Target, a flavodoxin from Bacillaceae: MKKILIIYASMTGNTEVMAEIIEQSLTEEGLHVTVKEALRTKPKEMLKYDGVLLGAYTYEGGEIGDEFMLFYEDMEQVDLTGKIMAVFGSGDTFYKDTFCVAVDTVTEKLHELGANVVLDGLKVDLVPAGEDEDRCWKFGKDFAEKVKELIPS

Starting binder, a nanobody (VHH): EVQLVESGGGLVQPGGSLRLSCAASGFPISSRGISWVRQAPGKGLEWIGRITRFGVAGYNPSLKSLVTISRDNSKNTLYLQMNSLRAEDTATYYCATRSEGYEGGSNYEYWGQGTTVTVSS

Co-folded model of the target and the binder:
């Protein structure tokens, strides 16, 4: 059974809801999913999993939230070459110029570290509701498809 | 000891409504996320949705128009409101949560015994 790690940080629960929907979608696809908070996770743990998803909320000024920032900085010490990954997160469209910039910033770092980022970043305005729940569910399905395609047995 | 007890199931006609309760003991329901899960006869488990420790609920897209999850922290109780019920909603309904700590996983560790809802004309 393929193993997926979801690492997330959430201040108000929005990104946590995204992580749960994605987790359940992956579980429906037959994957084993572990969910951990960024604050309590060392980046080298990512190396133990077949695929890794990172959930980072964007604070109002376009900054990565403090709870994810330590993880983000410590990622520099890990060689993610070929690791199957993708990024998700919530933001606030009131701040159009910085909407979900943390998702983009983390994605760029993953590319620098050699990761195989297999999906466009998933960006949600505030709490995922309505169509955004569908988008989260599909994001998990698409990630599972990529993992199964790239690690076929 | 963590315990979850579901109630409120029964026989209901198509188009009807029903509210299920999940009484929790051994932990405050505001301290962790709790999910509703169902299993129709002869079928696998189906995740309905979850309310986070922050009180924010998320749902399985296929069910989101039919259900609402809420909680009452003063009664340490989680609710599932179901509307416009159909025969395919006949199932045993469970509330479930993960083990205490900061690590989560695919498998819920604590389950209630379930409450049965039968939708029949």

Numbering is sequential along each chain. The nanobody covers an acidic target helix carrying E16, E20 and E23. CDR2 reaches the target's loop at T12 and G13, CDR3 follows its strand from V33 to E37, and framework residues rest on its W137. All structures and outcomes here are computed, not measured, and are judged at the interface. Each variant is made from the template, the best design so far.

Binder Y102, in CDR3, rests against target R40. Does Y102H reduce predicted affinity?

Prediction: No, it stays about the same, and the template is kept. Histidine touches target V35 instead, perhaps an even trade.

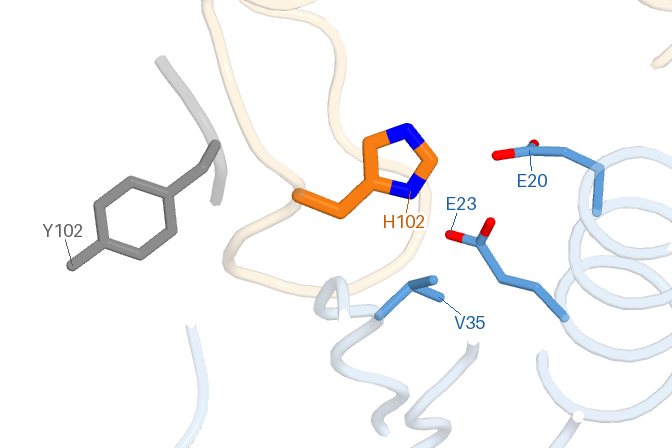
Y102H near target E20, E23 and V35, with the old side chain gray, the new one orange and target residues blue. These views use one predicted model apiece and draw its polar contacts as dashes; only those that persist from model to model count as bonds in the text.

Binder R50, in CDR2, forms salt bridges with target E16 and E20, while G104, in CDR3, pairs backbones with target V35. Assume R50H and G104H are introduced. Is binding predicted to drop?

Prediction: No, it rises greatly, and this becomes the template. H50 loses the bridges but still touches target E20. H104 adds packing against target V35, and binder Y102 gains a backbone hydrogen bond with target E37. Better strand pairing may explain the gain, though neither replacement is tested alone.

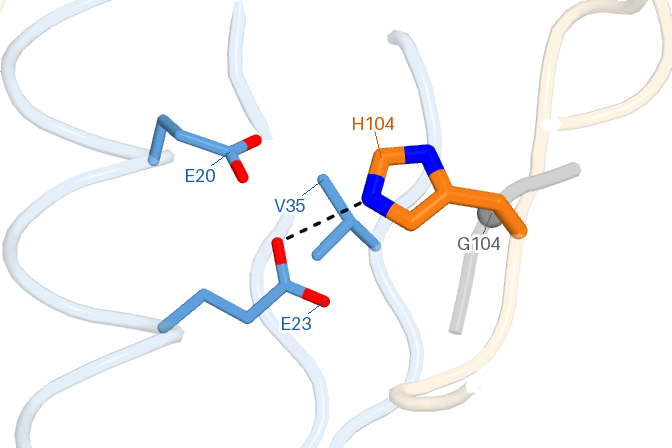
G104H with target E20, E23 and V35.

In CDR3, G105 grazes target E23 and V33, and Y108 hydrogen-bonds to target E20 and Q24. Is the G105L, Y108H variant expected to bind better than the template, worse, or the same?

Prediction: Far worse. Neither new residue holds a steady contact, and binder Y102 loses target E37 and R40, suggesting that the loop shifts.

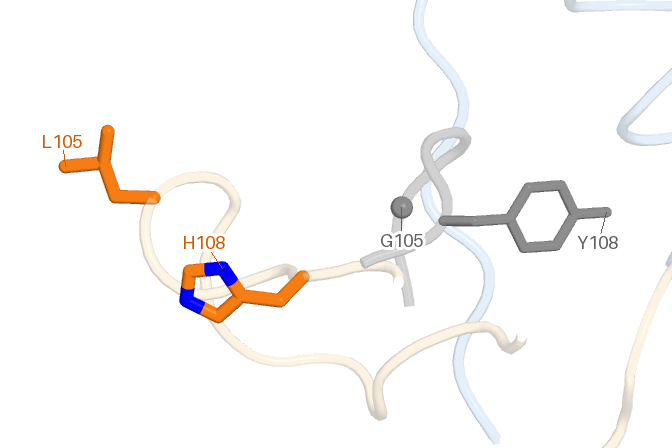
G105L and Y108H, with the old binder laid over the new pose.

Binder S106, in CDR3, hydrogen-bonds to the backbone of target V33. True or false: S106I strengthens predicted binding.

Prediction: False; it gets much weaker. The bonding to target V33 disappears, as does binder Y102's bond to target E37. A branched, nonpolar side chain probably unsettles the strand pairing.

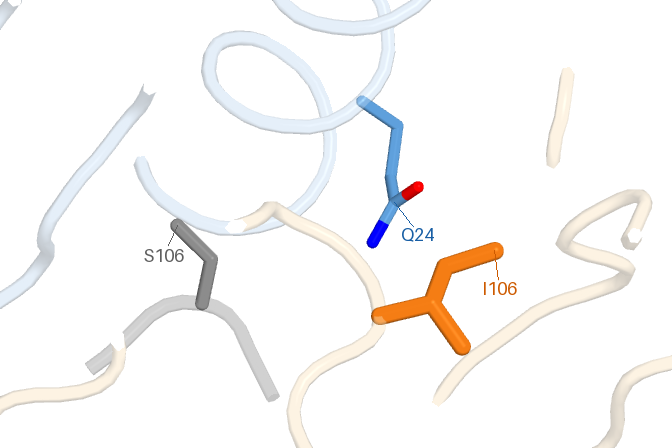
S106I beside target Q24.

Binder T52, in CDR2, sits against target E16. Does T52S reduce predicted affinity?

Prediction: Yes, it reduces it. Serine only brushes target G13, E16 and V17, so threonine's methyl group likely supplies useful packing.

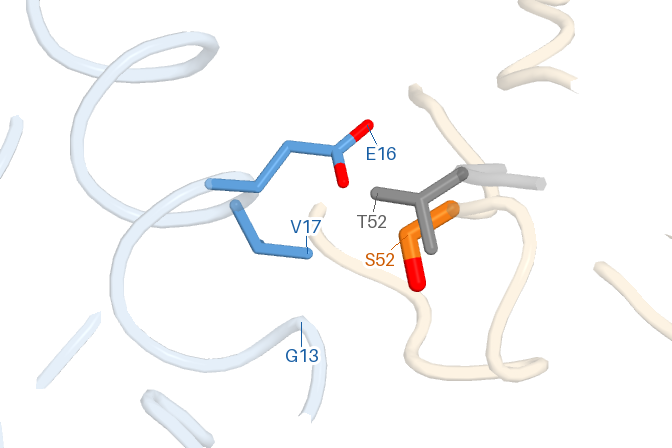
T52S with target G13, E16 and V17.

Binder F54, in CDR2, covers target T12 and G13, while H104 lies against target V35 and bonds to its backbone. Assume F54L and H104R are introduced. Is binding predicted to drop?

Prediction: Yes, sharply. Leucine loses target G13, while arginine keeps target V35 and adds a salt bridge with E20. Lost loop coverage or arginine's bulk could be responsible; an extra charge pair guarantees no gain.

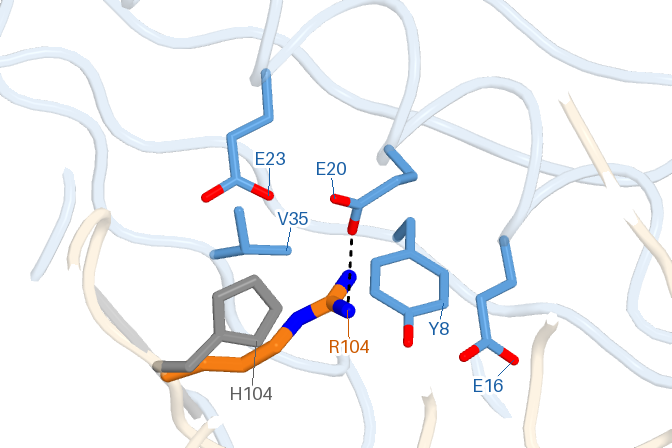
H104R among target Y8, E16, E20, E23 and V35.

Binder Y59, in CDR2, meets target E133 through packing and a backbone hydrogen bond, and Y108 bonds to target E20 and Q24. Is predicted binding better, worse, or the same with Y59F and Y108F?

Prediction: Better, and this becomes the template. F59 keeps its contacts, F108 only skims its former partners, and binder T52 gains target V17. The hydroxyls appear dispensable, though the contacts do not clearly explain the improvement.

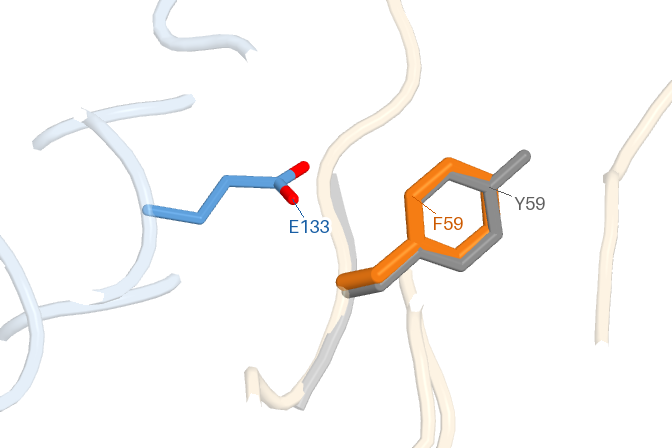
Y59F beside target E133.

Binder F54 lies over target T12 and G13. True or false: F54D strengthens predicted binding.

Prediction: True, it improves, and D54 joins the template. Aspartate keeps both contacts, despite sitting near the like charge of target E16. A compact polar group may suit this loop, but the contacts alone leave the gain unexplained.

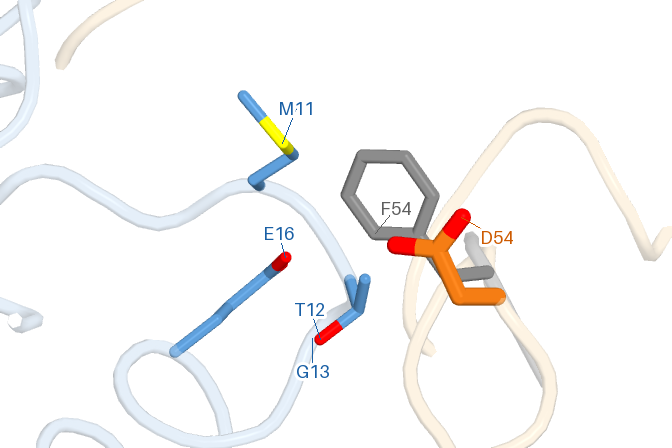
F54D with target M11, T12, G13 and E16.

Binder D54 now touches target T12 and G13, close to E16. Does D54S reduce predicted affinity?

Prediction: Yes, greatly. Serine removes the like charge and hydrogen-bonds to the backbone of target T12, but gives up the packing. Covering this loop seems to matter more.

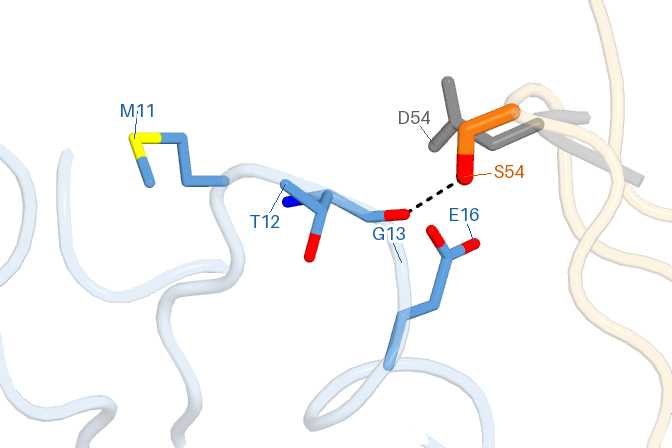
D54S with target M11, T12, G13 and E16.

Binder R98, in CDR3, forms salt bridges with target E20 and E23. Assume R98K is introduced. Is binding predicted to drop?

Prediction: Yes, it drops. Lysine keeps both bridges, but target E23 now hydrogen-bonds to binder S106 in place of H104. Arginine's broad, flat tip may organize this network better than charge alone can.

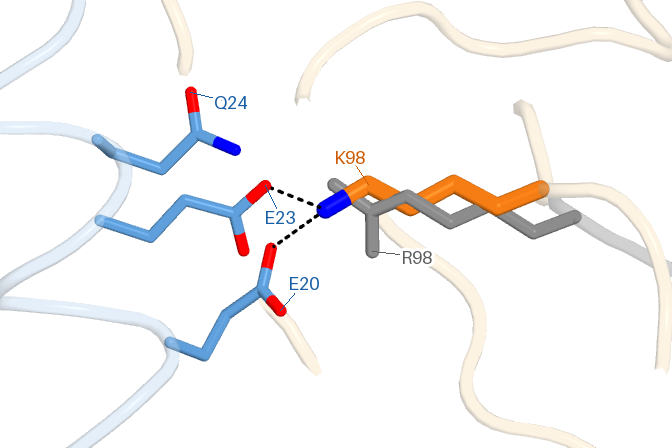
R98K with target E20, E23 and Q24.

Binder T52 touches target E16 and V17, while Y102 pairs backbones with target E37 and both bonds to and leans on target R40. Is the T52L, Y102D variant expected to bind better, worse, or the same?

Prediction: Far worse. The variant cannot be placed reliably on the target, so its contacts are unknown. Crowding by leucine and loss of the tyrosine ring are both possible causes.

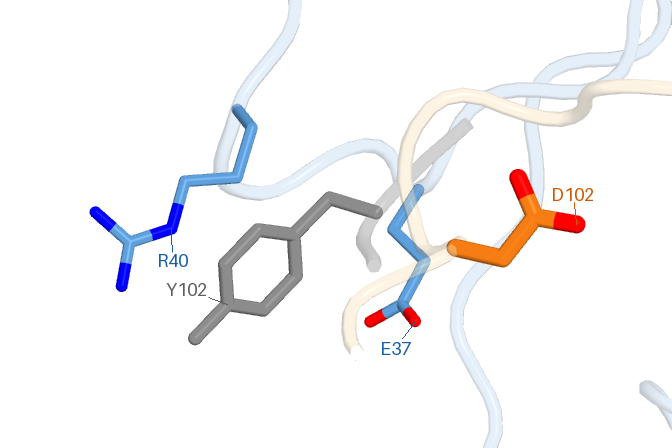
Y102D, overlaid on the template's pose, with target E37 and R40.

Binder D54 rests on target T12 and G13, and R98 bridges target E20 and E23. True or false: D54E with R98F strengthens predicted binding.

Prediction: False; it gets much weaker. Glutamate preserves the loop contacts, but F98 finds no stable partner and binder H104 loses its bond to target E23. Removing the positive charge from this acidic patch is the likelier cause, though it is not isolated.

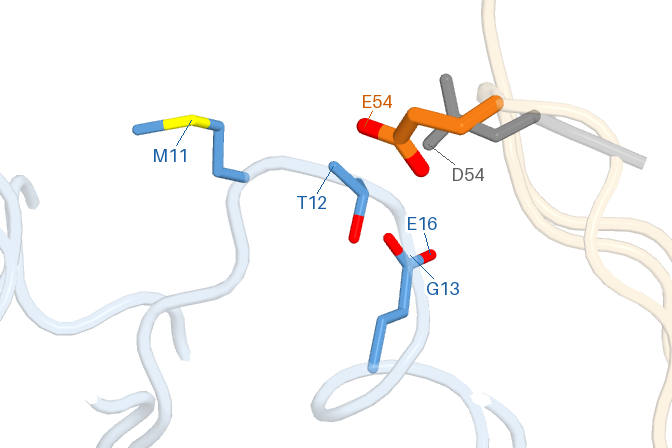
D54E with target M11, T12, G13 and E16.

Binder S35, in CDR1, scarcely reaches target E20, and F108 skims target E20 and Q24. Do S35Y and F108Y together reduce predicted affinity?

Prediction: Yes, greatly. Y35 hydrogen-bonds to target E20 and Y108 to target Q24, yet binder T52, R53 and D54 lose target V17, E16 and G13, respectively. The added bulk may displace CDR2.

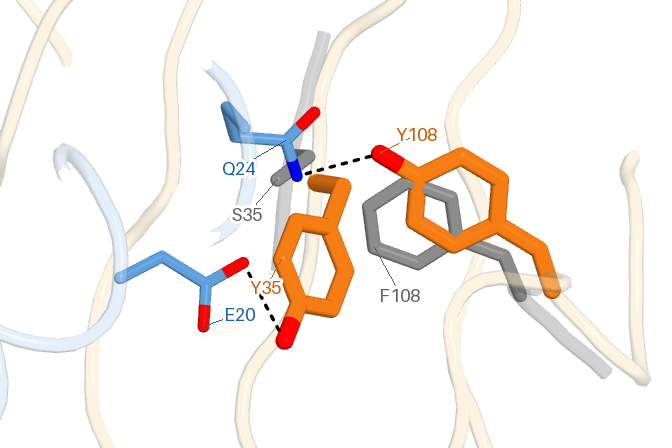
S35Y and F108Y with target E20 and Q24.

Binder Y102 holds target E37 and R40, and H104 holds target E23 and V35. Assume Y102E and H104L are introduced. Is binding predicted to drop?

Prediction: Yes, steeply. E102 forms a salt bridge with target K36, but binder E103 loses its own, and L104 lacks the backbone bond to target V35. CDR3 seems to peel partly off the strand.

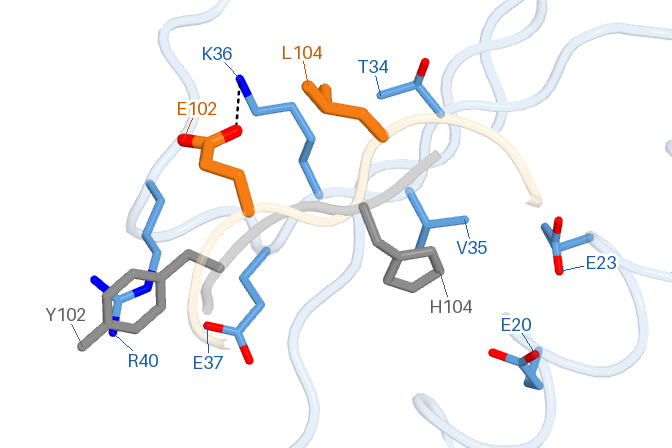
Y102E and H104L with target E23, V35, K36, E37 and R40.

Binder G58, in CDR2, lightly touches target V17, I21 and E133, and G105 grazes target E23 and V33. Is predicted binding better, worse, or the same with G58M and G105R?

Prediction: Far worse. No trustworthy bound arrangement emerges, so there are no contacts to interpret. One or both positions may need glycine's small size or backbone freedom.

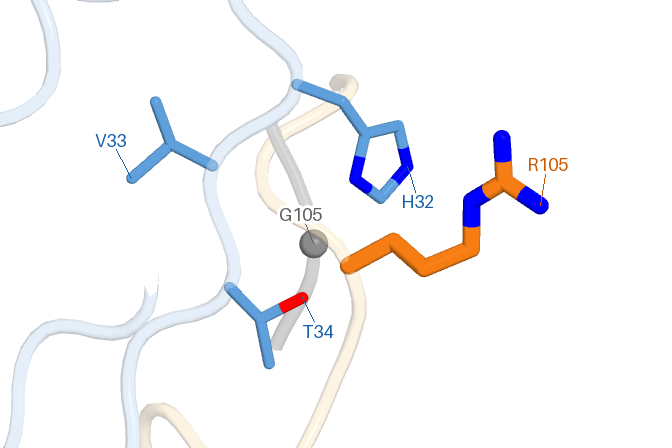
G105R near target H32, V33 and T34.

Binder Y102 engages target E37 and R40, and S106 bonds to target V33 through both backbone and side chain. True or false: Y102L with S106D strengthens predicted binding.

Prediction: False; it gets much weaker. L102 keeps only packing against target R40. D106 still pairs backbones with target V33 but loses the side-chain bond. Thinner hydrogen bonding at both ends of the strand is a plausible reason.

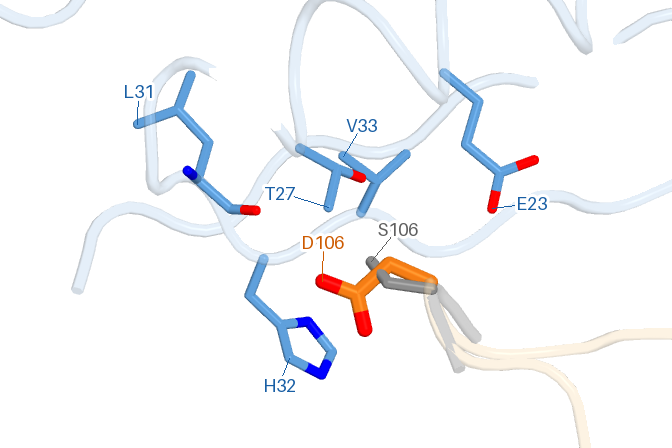
S106D with target E23, T27, L31, H32 and V33.

The best design carries R50H, F54D, Y59F, G104H and Y108F, and is predicted to bind far better than the start, with a confidently modelled interface: EVQLVESGGGLVQPGGSLRLSCAASGFPISSRGISWVRQAPGKGLEWIGHITRDGVAGFNPSLKSLVTISRDNSKNTLYLQMNSLRAEDTATYYCATRSEGYEHGSNFEYWGQGTTVTVSS

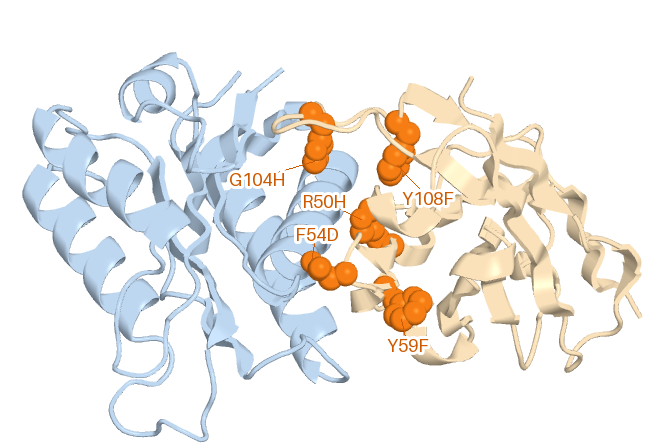
The whole final complex, with the target pale blue, the binder pale orange and the replaced side chains as orange spheres.

Against this target, the predictions favor a CDR3 that pairs backbones with the strand: binder Y102 with target E37, H104 with V35, and a small, hydroxyl-bearing S106 with V33. Binder E103 adds a salt bridge to target K36. Facing target E20 and E23, arginine is preferred at binder position 98, while H50 and H104 are supported as a pair.

In CDR2, the predictions favor threonine at 52 and an aspartate at 54 that covers target T12 and G13. Phenylalanines at binder positions 59 and 108 do well together. Framework W47, N60, P61 and K64 hold the target's D134 and W137 region, though no variant tests them.

The predictions argue against trimming binder position 52 or 54 to serine, and against winning a new polar contact at the cost of loop packing or strand pairing. Bulky side chains at binder positions 35, 58 and 105 also look unfavorable, although that evidence comes only from paired replacements.